The target is an inositol monophosphatase family protein, possibly just one domain of it.

Target sequence: MTQRLHLVFGGELVTPERTEFKNVDDIHIVGMFPDYQSAHDAWKAEAQRTVDNAHMRYFIAHIHRLRDEEAEASPTEELG

Starting antibody, VH and VL, each numbered sequentially: VH: EVKLVESGGGLVQPGGSLRLSCATSGFTFGDYHMAWVRQPPGKALEWLAFILRAAYEGTTDYSASVKGRFTISRDNSQSILYLQMNTLRAEDSATYYCARWESGIGSYIYWGQGTLVTVSA VL: QVLMTQTPLSLPVSLGDQASISCRSSQSLLNDKGNNKLEWYLQKPGQSPKLLIYKASNRASGVPDRFSGSGSGTDFTLKISRVEAEDLGVYYCFQGLDFPRTFGGGTKLEIK

Computed backbone of the complex, before any changes:
């Protein structure tokens, strides 16, 4: 199995400059994707859908690190 | 005072290339999404390209008419927006505007004065 | 791509008349927050476009109250209650819902 799982999620931040969510219960889970390209496409779609709200921010989490130790280093757009 | 000033327009032959600049001042450039819009002489406005604010690391989108030929980019340290235009065609002749996206109301309030591009054999 | 159809293409008026311009989109412009992502711009001769109306019915700052926008979903209207000389130019509708963004074809408001 060569799946490299990526989680796409986002929500409204307290301020646009920080990565603290205003309300964690309202975080939008977009989905889990089998490769980076499909995750990036979904992430881009959500970023574009929400351009009217400067506090909205979407992220890609590289979940495959939990499964196979081939996980990518933390990119600048990931939480934690 | 928010200010947008386009430059780099001129006369170019078909198949040629041209790079437009939009110099910005009066705001924190990296916090804003930006766009290019063009208008052929006597014709309608045409939205061309969009680049997301710096937090989205240069994510872009394009109209079908220019995708693959034009590239929108930004230099956040110099506060300049660019449009690289390759493989120019006669139908690319137009006035080119840059505009700032206003996230609060979801529209373009601030526009430059435009720069004219003429593609002629 | 969302098609934006404006009618009429040209609208001759006398000063003081009411003017009405229609814009129809090929898809609903209603977003998940309940806002219609439809804008109206005016471009006067030799000038850059100027925002008049956003979210279908909200006047932008400094826009006189003789301008009003209405409609929802796919059918939108811009009305000018009493046309003044400064209102002459080309009016564009614009959808801000989907990428690529799209303008309507324009409506030229001109004196009879």
């Amino acid at each position: 199995m060569t799946q490299r799982l990526h989680l796409v999620f986002g929500g409204e931040l307290v301020t646009p400059e920080r990565t603290e969510f205003k309300n964690v219960d309202d975080i939008h889970i977009v989905g889990m994707f089998p490769d980076y390209q499909s995750a990036h496409d979904a992430w881009k779609a959500e970023a574009q859908r929400t351009v009217d709200n400067a506090h909205m921010r979407y992220f890609i989490a590289h979940i495959h690190r939990l499964r196979d130790e081939e996980a990518e280093a933390s990119p600048t757009e990931e939480l934690g | 005072e928010v200010k947008l000033v386009e430059s780099g327009g001129g006369l170019v032959q078909p198949g040629g290339s041209l790079r437009l600049s939009c110099a910005t001042s009066g705001f924190t450039f990296g916090d804003y999404h930006m766009a290019w819009v063009r208008q052929p002489p006597g014709k309608a406005l045409e939205w061309l390209a969009f680049i997301l604010r710096a937090a989205y690391e240069g994510t872009t989108d394009y109209s079908a008419s220019v995708k693959g030929r034009f590239t929108i980019s930004r230099d956040n340290s110099q506060s300049i927006l660019y449009l690289q235009m390759n493989t120019l065609r006669a139908e690319d002749s137009a006035t080119y505007y840059c505009a700032r996206w206003e996230s609060g109301i979801g529209s373009y309030i601030y526009w430059g004065q435009g720069t004219l591009v003429t593609v002629s054999a | 791509q969302v098609l934006m159809t404006q009618t009429p293409l040209s609208l001759p008026v006398s000063l003081g008349d009411q003017a009405s311009i229609s814009c129809r989109s090929s898809q609903s412009l209603l977003n998940d927050k309940g806002n219609n992502k439809l804008e109206w711009y005016l471009q006067k001769p030799g000038q850059s476009p100027k925002l008049l109306i956003y979210k279908a019915s909200n006047r932008a700052s400094g826009v006189p109250d003789r301008f009003s926008g209405s409609g929802s979903g796919t059918d939108f209207t811009l009305k000018i209650s009493r046309v003044e000389a400064e209102d002459l130019g080309v009016y564009y509708c614009f959808q801000g819902l989907d990428f690529p963004r799209t303008f309507g074809g324009g409506t030229k408001l001109e004196i009879k």

Every structure and every binding effect described here was computed, not measured in a laboratory.

The first mutant carried two VH swaps, tyrosine 56 to valine and glycine 106 to asparagine. Together they were predicted to diminish binding relative to the parent, the best design so far, so the parent stayed. Tyr56, in CDR-H2, had packed on the target's Trp43, Ala47 and Arg57, and its side chain had hydrogen-bonded to the backbone of the target's Tyr58. Gly106, in CDR-H3, had only grazed the target's Asp52. The mutant's placement was too uncertain to show new contacts. Valine has neither ring nor hydroxyl, which probably hurt, but the pair can't be separated.

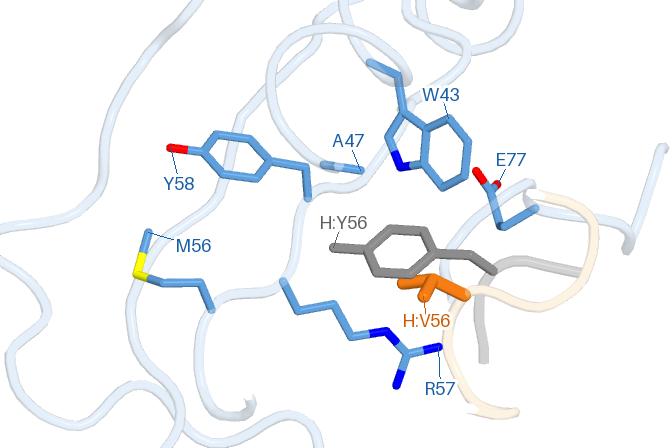
VH tyrosine 56 to valine near the target's Trp43, Ala47, Arg57 and Tyr58, with the old side chain gray, the new one orange and the target's residues blue. In every panel, a dashed line is a polar contact in that particular model; some don't hold up in repeat predictions, and the text doesn't count them.

Next came a single VH swap in CDR-H2, arginine 53 to lysine. It was predicted to boost binding, and the mutant became the new parent. Arg53 had hydrogen-bonded through its side chain to the backbone of the target's Ala54, and Lys53 did the same. The one recorded gain was next door, where the backbone of VH Ala55 now hydrogen-bonded to the target's Arg57. Lysine keeps the positive charge, so a conserved contact makes sense, but the contacts only partly explain the improvement.

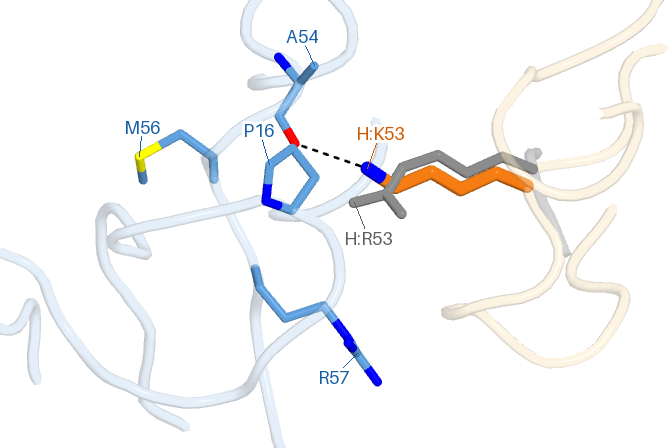
VH arginine 53 to lysine, with the target's Pro16, Ala54, Met56 and Arg57.

Two VH swaps followed, tyrosine 56 to methionine and serine 103 to phenylalanine. The pair was predicted to be very harmful, and the parent was kept. Tyr56 had its packing on Trp43, Ala47 and Arg57 to lose, along with its hydrogen bond to Tyr58's backbone. Ser103, in CDR-H3, had hydrogen-bonded to the backbone of the target's Val51 and packed on Asp52 and Ala54. No trustworthy placement emerged for the mutant. Methionine is greasy but can't replace tyrosine's hydroxyl, a likely part of the cost; how much Phe103 added is unknown.

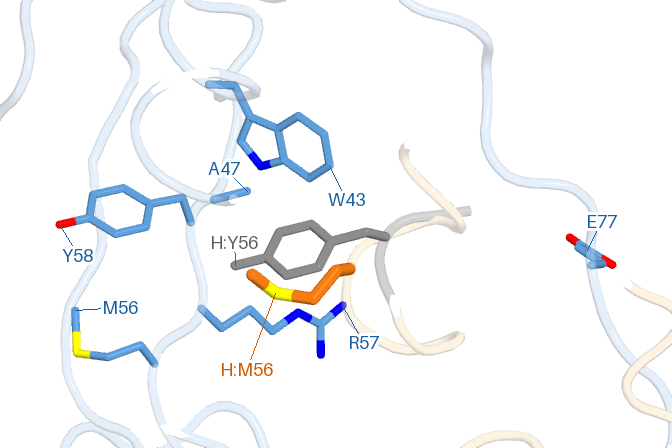
VH tyrosine 56 to methionine, with the target's Trp43, Ala47, Met56, Arg57 and Tyr58.

The next mutant had one VH swap, alanine 55 to asparagine, in CDR-H2. It was predicted to diminish binding, and the parent stood. Ala55 had packed its small side chain on the target's Arg57 while its backbone hydrogen-bonded to the same residue. The asparagine mutant could not be placed with confidence, so the fate of those contacts is open. Asparagine is larger and more polar than alanine, and may have fitted less well in this close spot. Because the swap was made alone, the predicted loss belongs to it.

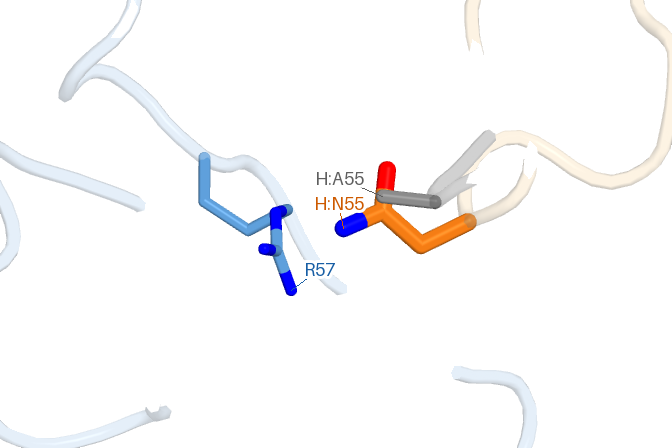
VH alanine 55 to asparagine beside the target's Arg57.

Then two CDR-H2 positions in VH changed at once, lysine 53 to isoleucine and threonine 59 to arginine. The mutant was predicted to bind far more weakly than the parent, which was retained. Lys53 had held the backbone of the target's Ala54 with a side-chain hydrogen bond, and Thr59 had packed on the target's Trp43 and Lys44. No reliable new contacts could be read. Isoleucine's side chain can't hydrogen-bond at all, so the link to Ala54 was probably lost, though Arg59 may share the blame.

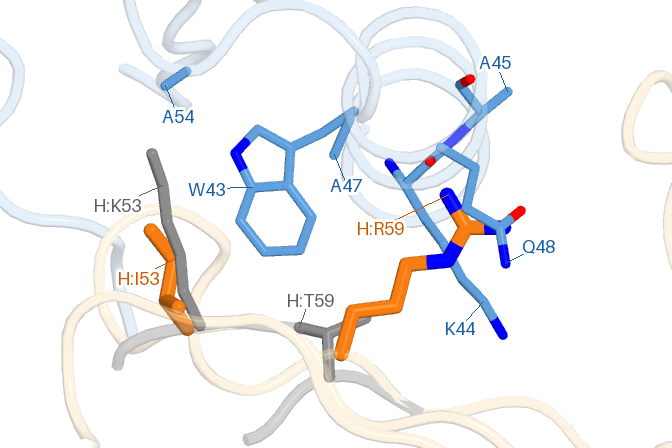
VH threonine 59 to arginine and lysine 53 to isoleucine, laid onto the parent's pose, with the target's Trp43, Lys44, Ala47 and Ala54.

Another VH pair was tyrosine 56 to glutamate with glycine 104 to glutamate. It was predicted to be harmful, and the parent carried on. Tyr56 had made the packing and hydrogen bond already described. Gly104, in CDR-H3, had shared a backbone-to-backbone hydrogen bond with the target's Asp52. The model gave no dependable position for either glutamate. At 56, a charged chain is a poor stand-in for an aromatic ring against Trp43 and Ala47; at 104, it would bring negative charge near Asp52. Either could have contributed.

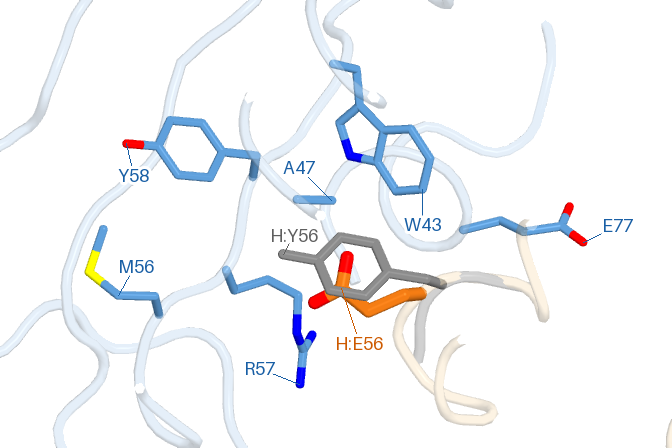
VH tyrosine 56 to glutamate, with the target's Trp43, Ala47, Met56, Arg57 and Tyr58.

Threonine was then placed at two VH positions, histidine 33 to threonine and alanine 55 to threonine. This was predicted to diminish binding severely, and the parent was unchanged. His33, in CDR-H1, had packed on the target's Val51, while Ala55 had packed on Arg57 and hydrogen-bonded to it through its backbone. The mutant's pose was too doubtful to interpret. Threonine is smaller than histidine and would probably cover Val51 less well, but the two swaps were not tested apart.

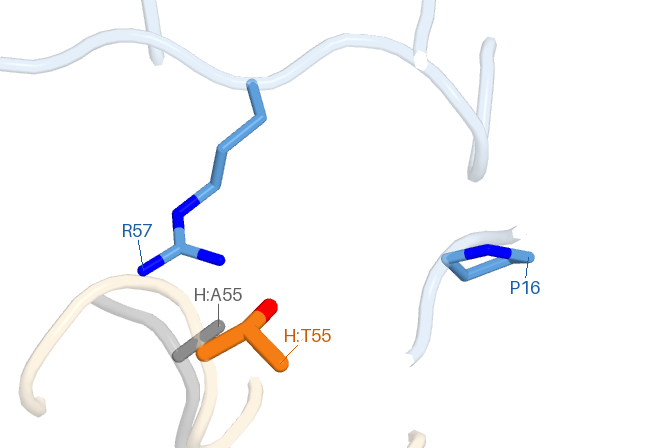
VH alanine 55 to threonine, laid onto the parent's pose, with the target's Pro16 and Arg57.

Both swaps in the next mutant lay in CDR-H3 of VH, tryptophan 101 to isoleucine and glycine 106 to arginine. A large drop in binding was predicted, and the parent held its place. Trp101 had packed on the target's Val51 and hydrogen-bonded to that residue's backbone; Gly106 had merely brushed Asp52. Again the new arrangement could not be trusted. Isoleucine might still offer grease to Val51, but its side chain has no means of hydrogen-bonding, which may explain part of the loss.

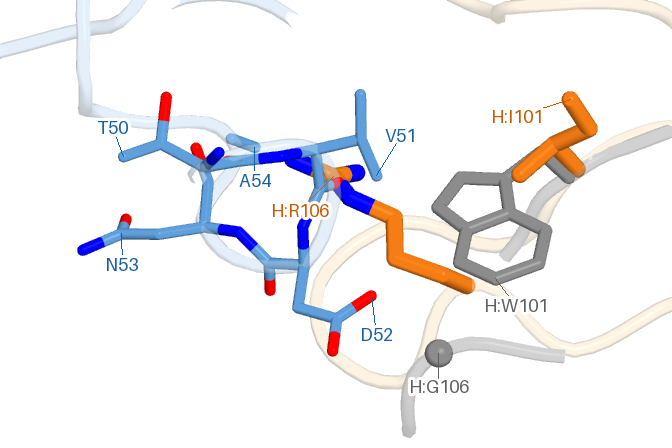
VH glycine 106 to arginine and tryptophan 101 to isoleucine, laid onto the parent's pose, with the target's Val51, Asp52, Asn53 and Ala54.

Tyrosine 56 to isoleucine was paired with glycine 106 to alanine, both in VH. The mutant was predicted to be much worse than the parent, which remained. What Tyr56 had offered was ring packing on Trp43, Ala47 and Arg57 plus a hydrogen bond to Tyr58's backbone; Gly106 had contributed little. No firm pose showed what replaced them. Isoleucine, like valine before it, is greasy but lacks the ring and hydroxyl, so position 56 is the likelier source of the loss.

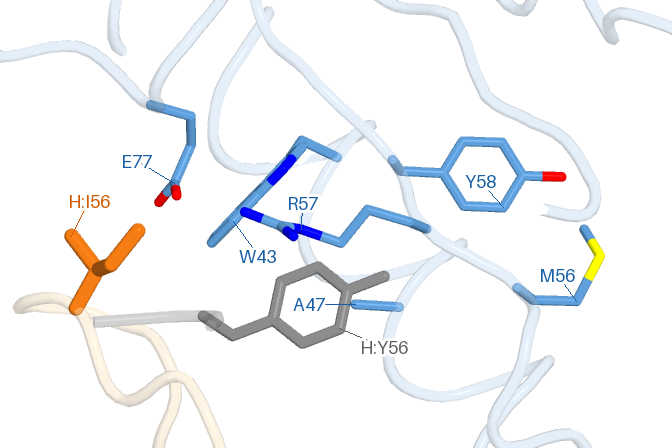
VH tyrosine 56 to isoleucine, laid onto the parent's pose, with the target's Trp43, Ala47, Arg57 and Tyr58.

A lone VH swap came next, lysine 53 to tryptophan. It was predicted to be very harmful, and the parent survived intact. Lys53 had been hydrogen-bonding to the backbone of the target's Ala54, and the tryptophan mutant gave no settled pose in which to look for a replacement. Tryptophan is bulky and uncharged where lysine is slender and positive, so it probably could not take over the same role. With no partner swap, the predicted damage is its own.

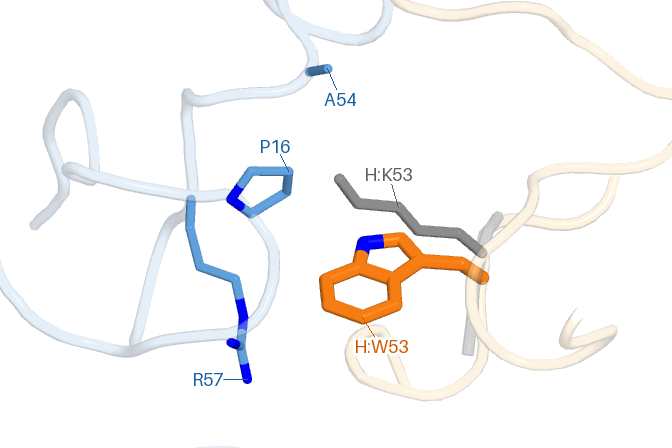
VH lysine 53 to tryptophan, with the target's Pro16, Ala54 and Arg57.

Two CDR-H3 residues of VH changed together, tryptophan 101 to histidine and serine 103 to phenylalanine. The pair was predicted to boost binding greatly, and the mutant became the parent. Trp101 and Ser103 had both hydrogen-bonded to Val51's backbone. Now His101 hydrogen-bonded to the target's Asp52, Phe103 packed on Asp52, Asn53 and Ala54, and VH His33 picked up a hydrogen bond to Val51's backbone. Phenylalanine's larger surface probably covers more of this loop than serine did, but the gain belongs to the pair.

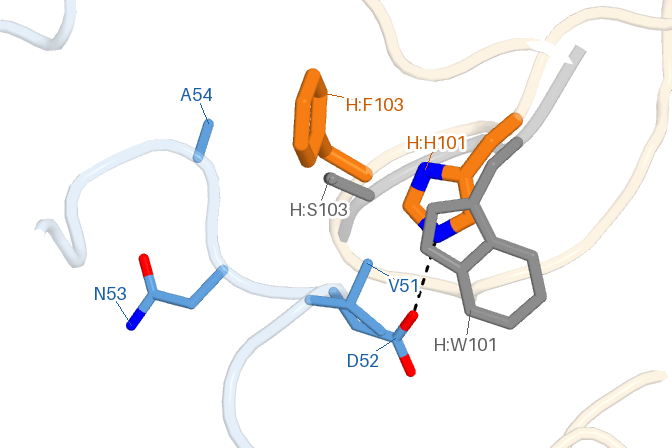
VH serine 103 to phenylalanine and tryptophan 101 to histidine, with the target's Val51, Asp52, Asn53 and Ala54.

One swap in each chain followed, VH glycine 106 to arginine and VL arginine 101 to leucine. Binding was predicted to diminish, so the parent was kept. Gly106 and VL Arg101, in CDR-L3, had made only light contact with the target's loop, and neither replacement found a lasting one. VH Ile105 gained packing and a backbone hydrogen bond on Asp52, yet His101 lost its hydrogen bond to that same residue. That loss may have outweighed the gain, though the contacts don't settle it.

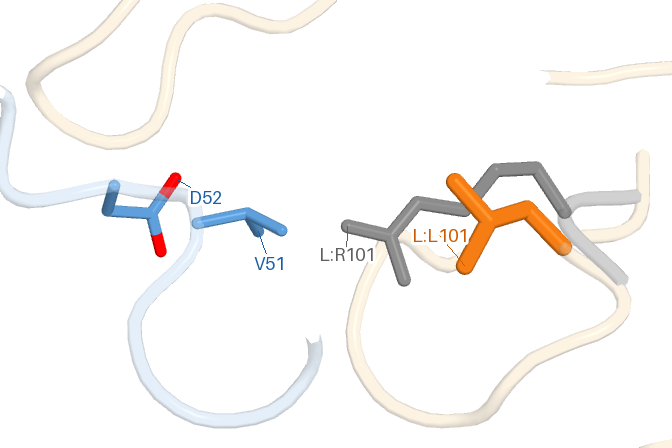
VL arginine 101 to leucine, with the target's Val51 and Asp52.

Again both chains were altered, VH leucine 52 to tyrosine and VL arginine 101 to lysine. The mutant was predicted to bind better than its parent and replaced it. Leu52, in CDR-H2, had made only slight contact with the target's Ala47 and Val51; Tyr52 packed on both and on Lys44. VL Lys101 made no steady contact. Elsewhere, Tyr56 moved its hydrogen bond from Tyr58's backbone to Met56's, His101 added packing on Asp52, and Ala55 lost its packing on Arg57. Tyrosine's larger ring probably helped, but the pair was never split.

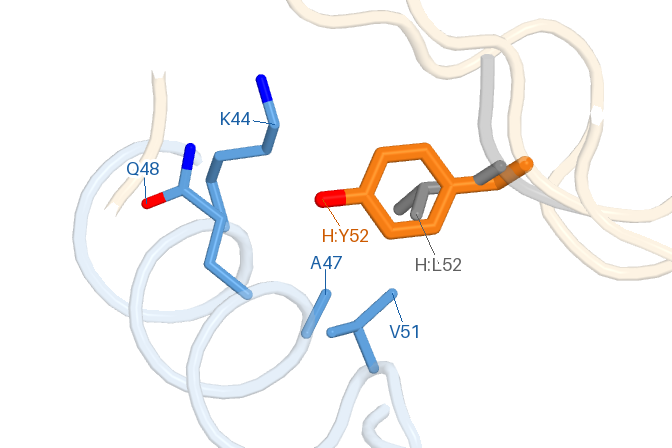
VH leucine 52 to tyrosine, with the target's Lys44, Ala47, Gln48 and Val51.

The next mutant joined VH phenylalanine 103 to isoleucine with VL aspartate 32 to glutamate. It was predicted to be harmful, and the parent stayed. Phe103 had packed on Asp52, Asn53 and Ala54, whereas Ile103 only skimmed Ala54. In CDR-L1, Glu32 preserved Asp32's salt bridge with the target's Arg49 and even packed on it. VH Asp31 also moved away from the like-charged Glu17, normally a relief. The smaller, non-aromatic side chain at 103 is therefore the more likely culprit.

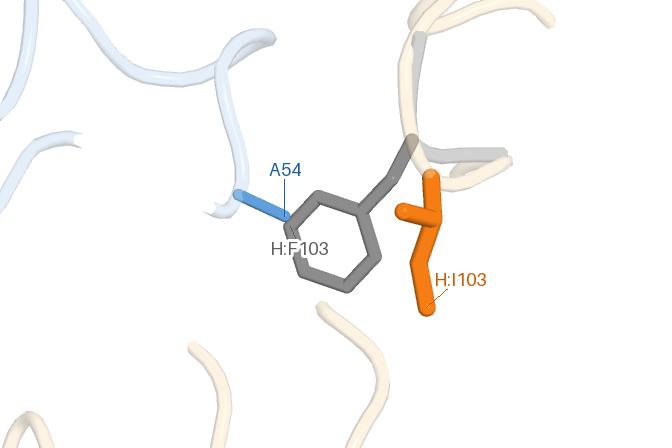
VH phenylalanine 103 to isoleucine, with the old binder laid onto the new pose, beside the target's Ala54.

In VH, histidine 33 to leucine was combined with tyrosine 52 to phenylalanine. The prediction was a large loss of binding, and the parent was retained. Leu33 gave up His33's hydrogen bond to Val51's backbone and most of its packing there. Phe52 still packed on Ala47 and Val51, adding Gln48 but dropping Lys44. His101 shifted its packing from Asp52 to Val51, and Phe103 let go of Asn53. Leucine's side chain cannot hydrogen-bond, a probable part of the cost, but Phe52 can't be cleared.

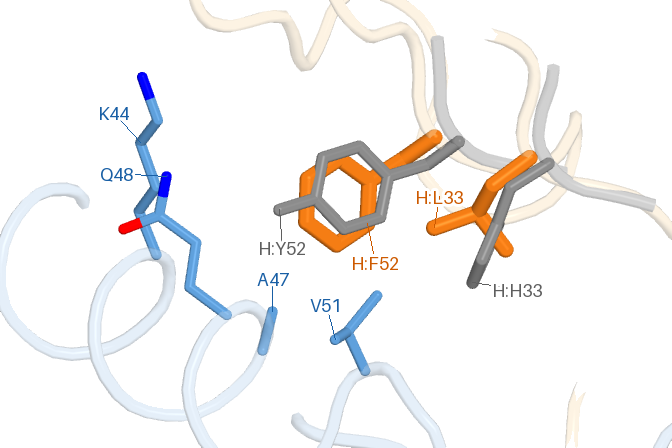
VH tyrosine 52 to phenylalanine and histidine 33 to leucine, with the target's Lys44, Ala47, Gln48 and Val51.

VH phenylalanine 103 to arginine was tried with VL phenylalanine 99 to glutamine. It was predicted to be very harmful, leaving the parent in place. Arg103 formed a salt bridge with the target's Glu17 and packed on Ala54, but Phe103's packing on Asp52 and Asn53 was gone. In CDR-L3, Gln99 still packed on Gln48 and Val51. Meanwhile VH His33 lost its contacts with Val51, and Lys53 its hydrogen bond to Ala54's backbone. One new salt bridge apparently did not repay those losses.

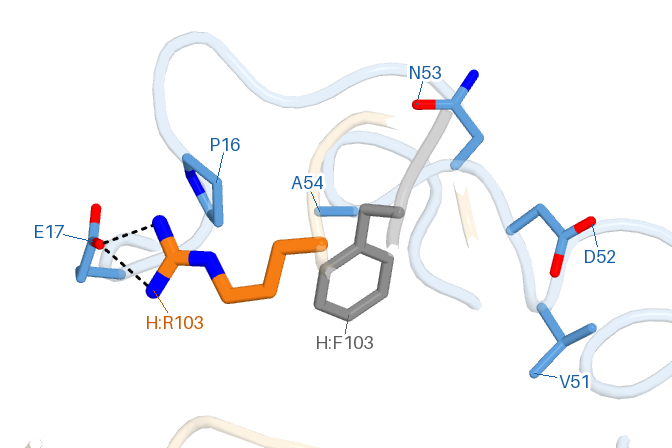
VH phenylalanine 103 to arginine, with the target's Glu17, Val51, Asp52, Asn53 and Ala54.

Glycine 104 to glutamate in VH was coupled with phenylalanine 99 to glycine in VL. The mutant was predicted to be worse than the parent, which was kept. Glu104 retained the backbone-to-backbone hydrogen bond with Asp52, whereas VL Gly99 lost the packing Phe99 had made on Gln48 and Val51. Glycine has no side chain to pack, so that loss is a likely reason, though an added negative charge near Asp52 may also have mattered.

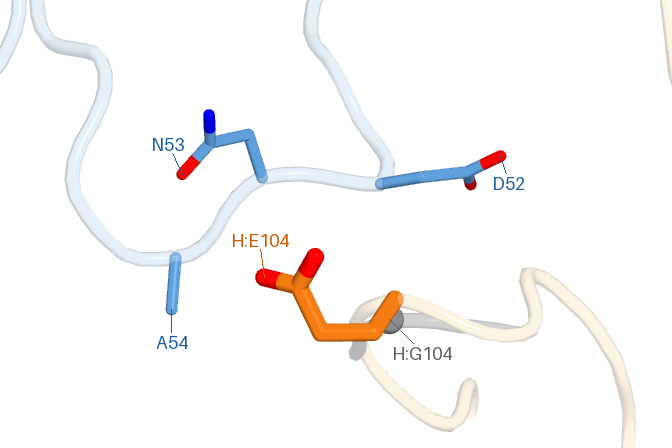
VH glycine 104 to glutamate, with the target's Asp52, Asn53 and Ala54.

Another VH pair was lysine 53 to histidine with glycine 106 to tyrosine. It was predicted to diminish binding, and the parent was not replaced. His53 only grazed Ala54 and Arg57 where Lys53 had hydrogen-bonded to Ala54's backbone, and Tyr106 found no stable contact. His101 also lost both its hydrogen bond to Asp52 and its packing there. Histidine is shorter than lysine and may not reach as well, but the swaps were not tested separately.

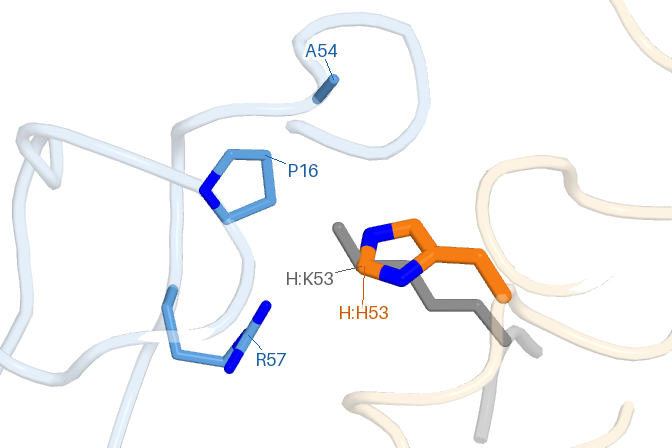
VH lysine 53 to histidine, with the target's Pro16, Ala54 and Arg57.

The best design overall was the mutant that brought in VH Tyr52 and VL Lys101, on top of VH Lys53, His101 and Phe103. It was predicted to bind far better than the starting antibody, with a confidently modelled interface.

Final antibody, VH and VL: VH: EVKLVESGGGLVQPGGSLRLSCATSGFTFGDYHMAWVRQPPGKALEWLAFIYKAAYEGTTDYSASVKGRFTISRDNSQSILYLQMNTLRAEDSATYYCARHEFGIGSYIYWGQGTLVTVSA VL: QVLMTQTPLSLPVSLGDQASISCRSSQSLLNDKGNNKLEWYLQKPGQSPKLLIYKASNRASGVPDRFSGSGSGTDFTLKISRVEAEDLGVYYCFQGLDFPKTFGGGTKLEIK

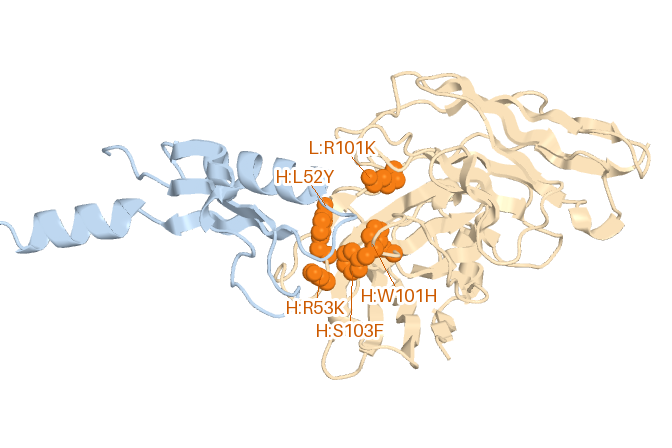
The whole final complex, with the target pale blue, the binder pale orange and the side chains that differ from the start shown as orange spheres.

What do the predictions favor against this target? Mostly, a VH that grips the loop from Val51 to Ala54 and the neighboring helix. At VH 56 they favor tyrosine, for its ring and hydroxyl: valine, methionine, glutamate and isoleucine all lost, though always with a partner swap. At 53 they favor a long, positive side chain that reaches Ala54's backbone. Lysine beat arginine, and tryptophan failed, each tested alone; isoleucine and histidine failed in pairs. At 55, small alanine is preferred to asparagine, and probably to threonine.

At 103, a large aromatic side chain suits the loop, but context matters: phenylalanine won beside His101 and lost beside Met56. Histidine at 101 can engage Asp52, and histidine at 33 can hold Val51. Tyrosine at 52 appears useful for covering Lys44, Ala47 and Val51. These readings rest on paired swaps. Glycine is the cautious choice at 104 and 106, since every mutant that replaced either one lost, again always in pairs.

In VL, Phe99 is worth keeping for its packing, and Asp32 and Lys37 for their salt bridges with Arg49 and Asp52, although Lys37 was never varied. Above all, avoid trading a well-packed aromatic for a lone charge, or a hydrogen-bonding side chain for a purely greasy one.